Redesigning a minibinder against a VapC family toxin

The target is a type II toxin-antitoxin system VapC family toxin from Cyanophyceae.

Target sequence: MSIITKLELIVGCRNKQELDSLDKFLRQFSIIQLNAQISLKAEQLMGSYYLSHGLLIPDALIAATAIENQIPLLSKNQRDYRFISELNLLKYP

Starting binder: PPPADRILIVFPRGSRRRSVREVIRSFARDLPEQLEELRKENPEPAESVEAFLRAARAFLRSQ

In silico complex, binder last:
Amino acid sequence: MSIITKLELIVGCRNKQELDSLDKFLRQFSIIQLNAQISLKAEQLMGSYYLSHGLLIPDALIAATAIENQIPLLSKNQRDYRFISELNLLKYP
Amino acid sequence: PPPADRILIVFPRGSRRRSVREVIRSFARDLPEQLEELRKENPEPAESVEAFLRAARAFLRSQ
Repeated sequence: MSIITKLELIVGCRNKQELDSLDKFLRQFSIIQLNAQISLKAEQLMGSYYLSHGLLIPDALIAATAIENQIPLLSKNQRDYRFISELNLLKYP
Repeated sequence: PPPADRILIVFPRGSRRRSVREVIRSFARDLPEQLEELRKENPEPAESVEAFLRAARAFLRSQ
């Protein structure tokens, strides 16, 4: 799981109880941190896809994480990622 | 070692606020049907999805 996804889930928490529940759940997963190569890749993706497809900054960082780590991405929101040719996007409904 | 047999799971970005529990439930609800197809084509990513689904179901039961 990307650190960006973790942060986005945290933003959805409304109180300490929800945050503690989330933290307990997320301990079961590896969190992939950002690094310089990921941020450079995200910059390239924004340059390539922002004007043409409206690529959002969080999505660029997530896609860059998957690309630089050479792992496939699983997301319910296929339309946010399917235009990124470098990304191995797994099918999901 | 290369992380080629791992998977990056992304929860949907909601246009409206939803509880973390509701986001996890929604993701886990649709996943079993796709897991069967994924397993046929991509055995190693399917293991990561299965592990996620088990963890999500346990989390949903504990609350």

Every structure and outcome here is a computed prediction, not a laboratory measurement.

The first design makes the substitutions L8S, S19E and F27L. In the binder, loop residue Leu8 fills a target pocket that includes Met1, Ile62, Ile71 and Leu73, Ser19 grazes target Arg14 and Glu18, and Phe27, in helix 1, rests on target Leu74, Lys76 and Tyr92. Computed binding holds steady, so the start remains the baseline. Ser8 and Leu27 shed packing, and Glu19 sits near the like charge of target Glu18. Ser8 keeps the backbone hydrogen bonds to target Pro72 and Leu74, which may cushion the change.

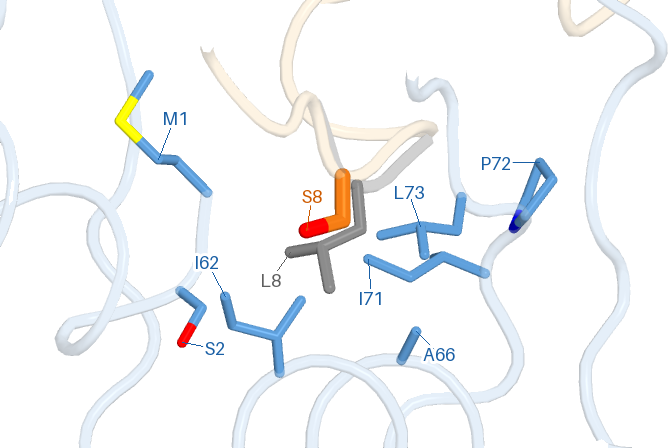
L8S beside target Met1, Ile62, Ile71 and Leu73, with the old side chain gray, the new one orange and target residues blue. The close-ups each come from a single predicted structure, whose polar contacts are dashed; some don't hold up in repeat predictions, and the text doesn't count them.

Next come S19T, F27H and Q34N, revisiting two of those binder positions and adding helix 1's Gln34, which lies against target Tyr92 and Pro93. Computed binding is about the same. Thr19 stays peripheral, His27 gives up target Leu74 but hydrogen bonds to Tyr92, and Asn34 retains only Pro93. Small gains elsewhere may offset the losses.

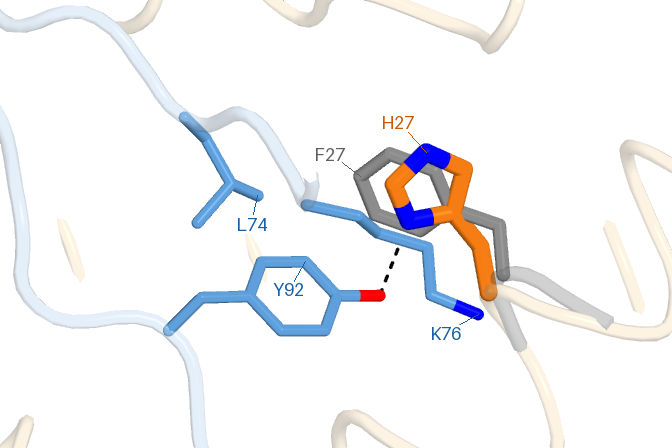
F27H with target Leu74, Lys76 and Tyr92.

A4E and A56L replace a loop alanine with no steady contact and a helix 2 alanine touching target Phe25. The pair leaves computed binding level. Binder Glu4 finds no partner, and Leu56 meets the same ring while binder Phe52 loses it, suggesting an even exchange.

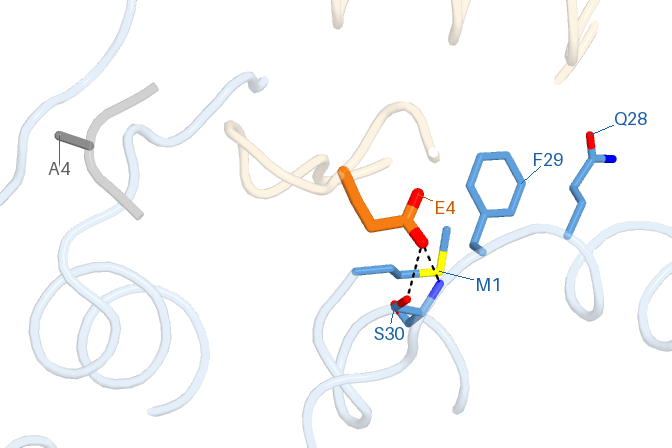
A4E near target Met1, Gln28, Phe29 and Ser30, with the old binder laid onto the new pose.

S15R and S26D change a free loop serine and a helix 1 serine that hydrogen bonds to target Lys76. There is no real shift in computed binding. Binder Arg15 reaches target Val11, while Asp26 only brushes Lys76 and Tyr92. An opposite charge nearby apparently does not guarantee a salt bridge.

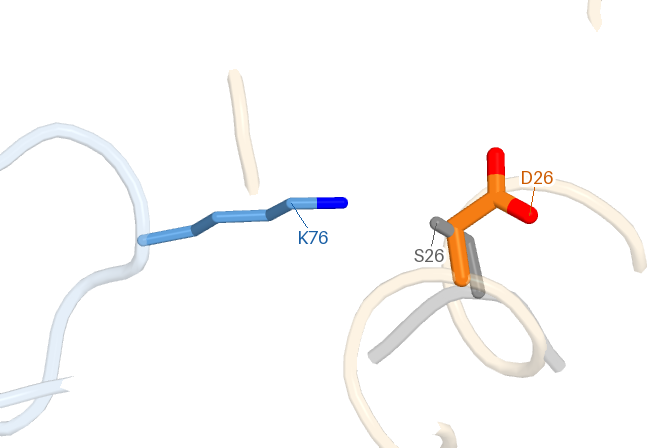
S26D with target Lys76.

R6Y and L8V alter an arginine skimming target Ile71 and Pro72, and the pocket leucine. Computed binding hardly moves. Binder Tyr6 just reaches target Pro72, and Val8 loses both the pocket packing and the backbone hydrogen bonds. The contacts do not explain why this is tolerated.

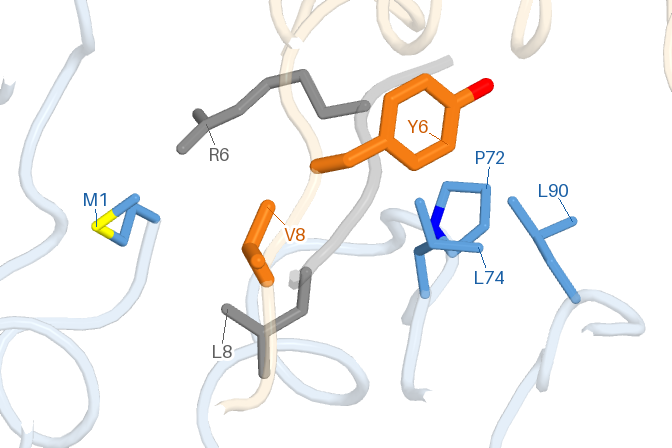
L8V and R6Y near target Met1, Pro72, Leu74 and Leu90, with the old binder laid onto the new pose.

R18T and F27V replace a loop arginine grazing target Gly12 and the ring on target Leu74, Lys76 and Tyr92. Computed binding stays near the baseline. Thr18 remains marginal and Val27 has no lasting contact, so the binder's Phe27 seems dispensable here.

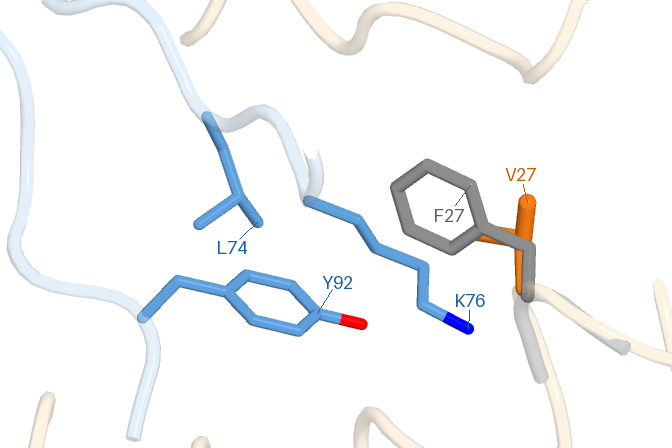
F27V with target Leu74, Lys76 and Tyr92.

Another design combines V10L, R17K and V49G. In the binder's loop, Val10 touches target Ile62 and Leu73 and Arg17 is free, while Val49 in helix 2 meets target Leu74. The result is essentially unchanged computed binding. Leu10 keeps its backbone bond to target Leu74 and trades Leu73 for Thr5, Ser75 and Tyr81, perhaps balancing the contact that Gly49 loses. Lys17 merely skims target Arg14.

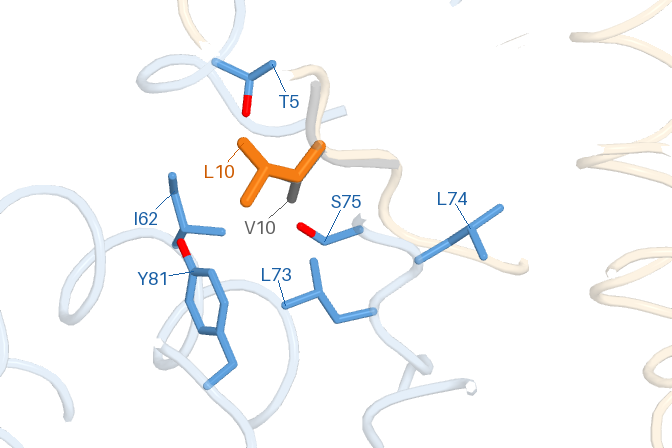
V10L among target Thr5, Ile62, Leu73, Leu74, Ser75 and Tyr81.

I24L, Q34E and A56D change two helical residues on target Phe25 and the glutamine on target Tyr92 and Pro93. Again computed binding is flat. Binder Leu24 still covers Phe25, Asp56 scarcely reaches it, and Glu34 keeps only Pro93. Position 56 may be peripheral enough to accept a charge.

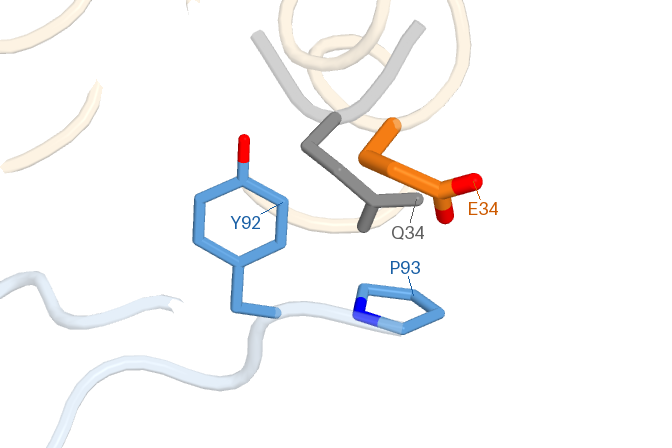
Q34E with target Tyr92 and Pro93.

L8Y and A55W put aromatics in place of the pocket leucine and a helix 2 alanine lightly touching target Phe25, Gln28 and Phe29. Computed binding goes down. No reliable bound arrangement emerges, so crowding is only a guess, and either ring could be responsible.

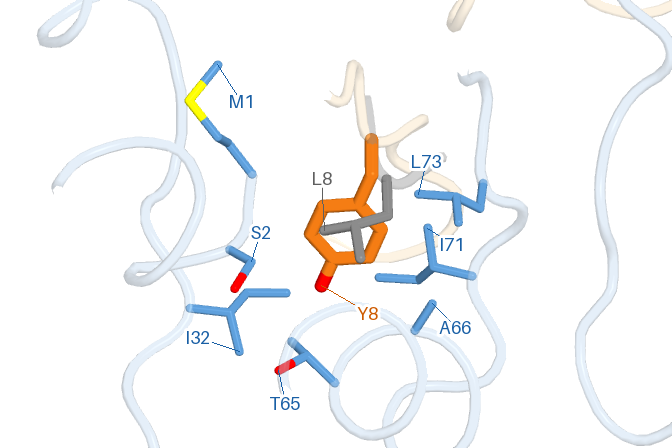
L8Y with target Met1, Ile32, Ala66, Ile71 and Leu73.

L8E and I9R change the same leucine and its neighbor, which grazes target Met1, Thr5 and Leu74. Computed binding goes up, and both substitutions enter the baseline. Binder Glu8 keeps the backbone bonds and much of the packing, and adds hydrogen bonds to target Ser2 and Thr5, including the Ser2 backbone. Binder Arg9 lies on target Met1, and its backbone bonds to Thr5. The pocket's polar rim probably suits a carboxylate, though the two effects are not separated.

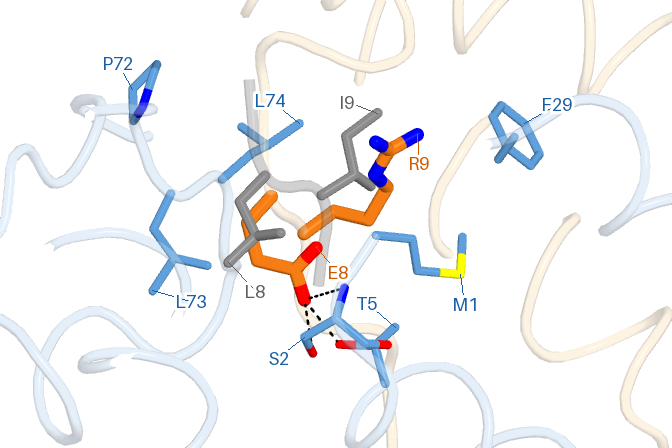
L8E and I9R with target Met1, Ser2, Thr5, Phe29 and Pro72 to Leu74.

R17G and V20I replace the free loop arginine and a helix 1 valine nestled against target Gly12, Cys13 and Leu22. Computed binding roughly matches the new baseline. Binder Ile20 covers the same patch, and Gly17 makes a backbone hydrogen bond to target Arg14, possibly offset by added flexibility.

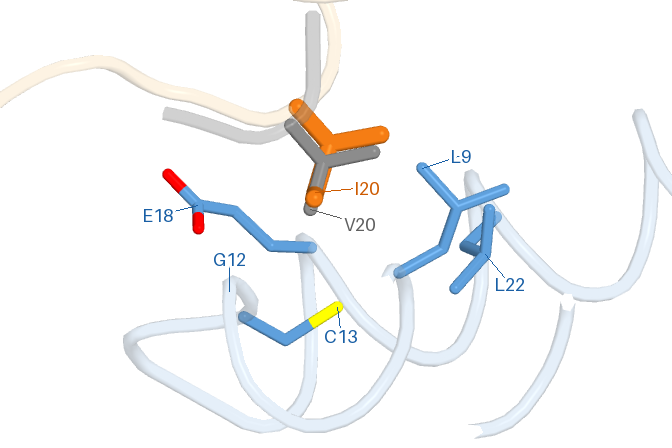
V20I with target Leu9, Gly12, Cys13 and Leu22.

E8L and Q34N replace the glutamate bonded to target Ser2 and Thr5, and the glutamine on target Tyr92 and Pro93, which now also bonds to the Lys91 backbone. This sends computed binding down. Binder Leu8 refills the pocket without side-chain hydrogen bonds, and Asn34 touches only Pro93. Since Q34N was tolerated earlier, losing binder Glu8 is the likelier cause, although the lost Lys91 bond could contribute.

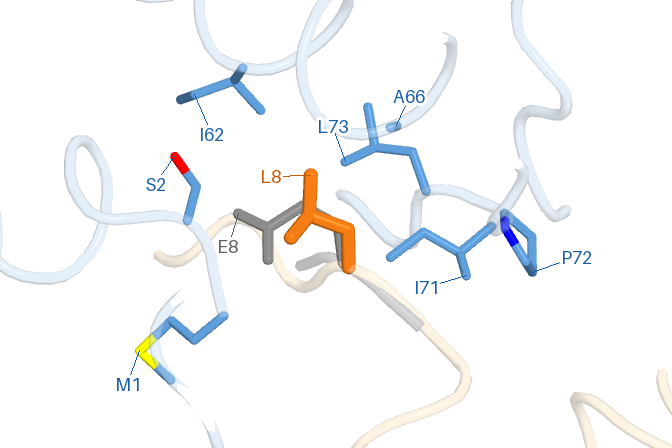
E8L with target Met1, Ser2, Ile62, Ile71 and Leu73.

A4D, R13K and V20I follow. Binder Ala4 now touches target Phe29, loop residue Arg13 forms salt bridges with target Glu8 and Asp59, and Val20 sits on the target's Leu22 patch. Computed binding drops, and the pose is too uncertain to read. V20I was tolerated before, which points toward the charge beside Phe29 or lysine's poorer ability to bridge two acids.

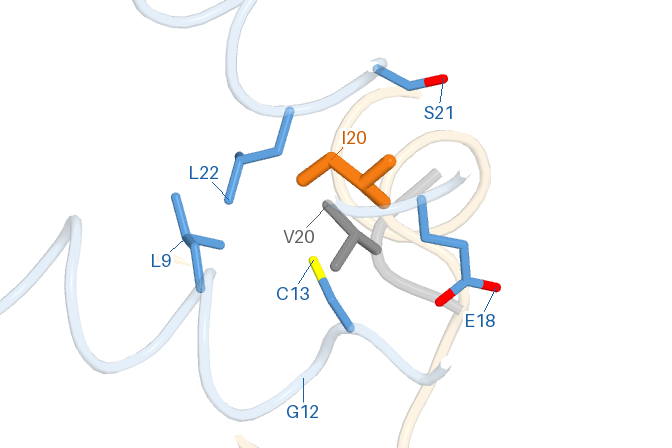
V20I with target Gly12, Cys13, Ser21 and Leu22.

D5S, I7G and R18K all fall in the binder's loop, where Asp5 hydrogen bonds to target Ser30, Ile7 lies across target Pro72, Leu74 and Leu90, and Arg18 grazes target Gly12. Computed binding goes down sharply, leaving no dependable pose. Removing the hydrophobic side chain and shortening the aspartate plausibly unmoors the stretch leading into binder Glu8, but no single substitution can be blamed.

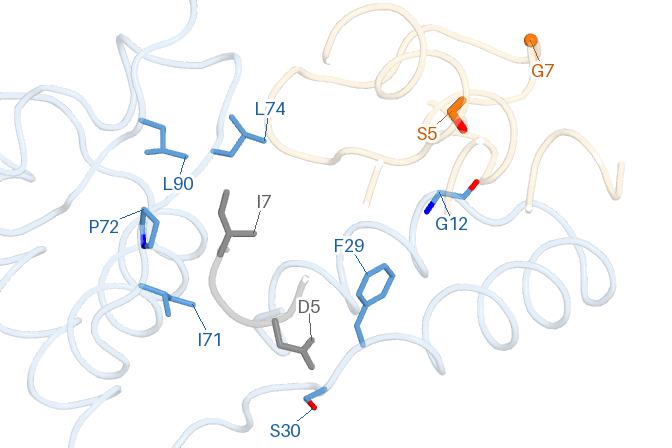
D5S and I7G laid onto the earlier design's pose, near target Phe29, Ser30, Pro72, Leu74 and Leu90.

R18E, Q34Y and E41Q change that marginal arginine, the glutamine contacting target Lys91 to Pro93, and a helix 1 glutamate salt-bridged to Lys91. Up goes computed binding, and all three join the baseline. Binder Tyr34 keeps the bond to the Lys91 backbone and spreads over target Leu74, Lys91, Tyr92 and Pro93. Binder Glu18 stays marginal and Gln41 loses contact, so the ring's broader packing is the most plausible explanation, though it is not tested alone.

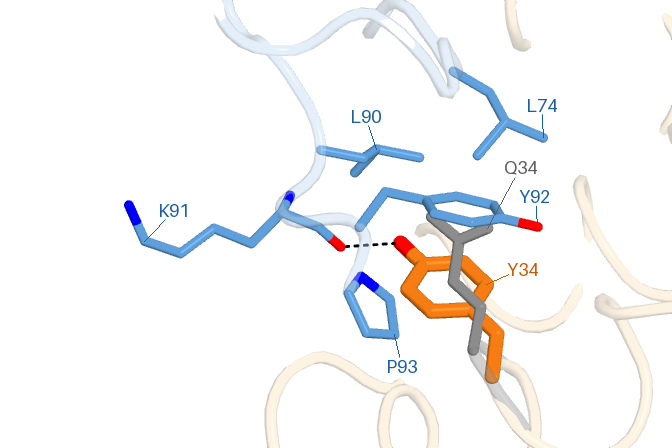
Q34Y with target Leu74 and Leu90 to Pro93.

D30E and A55I enlarge a helix 1 aspartate salt-bridged to target Lys76 and an alanine now resting on target Phe29. Computed binding rises, and both are kept. Binder Glu30 retains the bridge, lies along Lys76 and hydrogen bonds to target Tyr92, while Ile55 contacts target Phe25, Gln28 and Phe29. Longer reach, fuller hydrophobic packing or both could account for the gain.

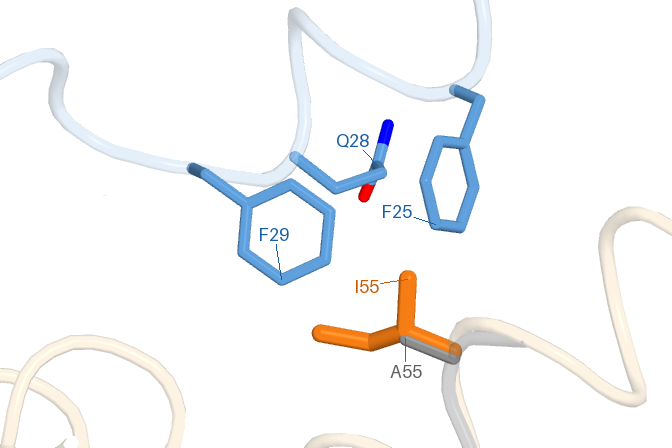
A55I with target Phe25, Gln28 and Phe29.

That design is the best overall, carrying L8E, I9R, R18E, D30E, Q34Y, E41Q and A55I. Its computed binding is far above the start's, although the predicted interface is only moderately confident.

Best design: PPPADRIERVFPRGSRRESVREVIRSFARELPEYLEELRKQNPEPAESVEAFLRIARAFLRSQ

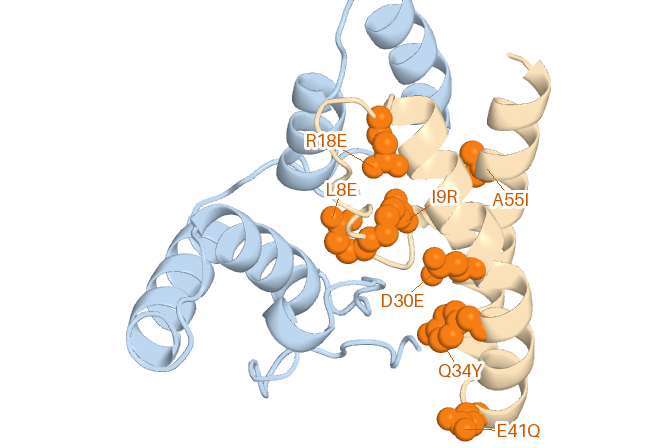
The whole complex, with the target pale blue, the binder pale orange and side chains that differ from the start as orange spheres.

The predictions favor a binder loop whose backbone pairs with target Pro72 and Leu74, with glutamate at position 8 reaching target Ser2 and Thr5, alongside arginine at 9. They also favor keeping binder Asp5, hydrophobic Ile7, and Arg13 against target Glu8 and Asp59, though that evidence comes from combined substitutions.

On the binder's helices, the preferred pattern is glutamate at 30 for target Lys76, tyrosine at 34 for target Leu74 and Lys91 to Pro93, and isoleucine at 55 for target Phe25 and Phe29. Binder Phe11, Val20, Ile24 and Phe59 supply further nonpolar cover around target Leu22 and Phe25, while binder positions 19, 26, 27 and 56 appear forgiving. The predictions argue against pairing bulky aromatics at 8 and 55, trimming the side chains at 5 and 7, and combining aspartate at 4 with lysine at 13.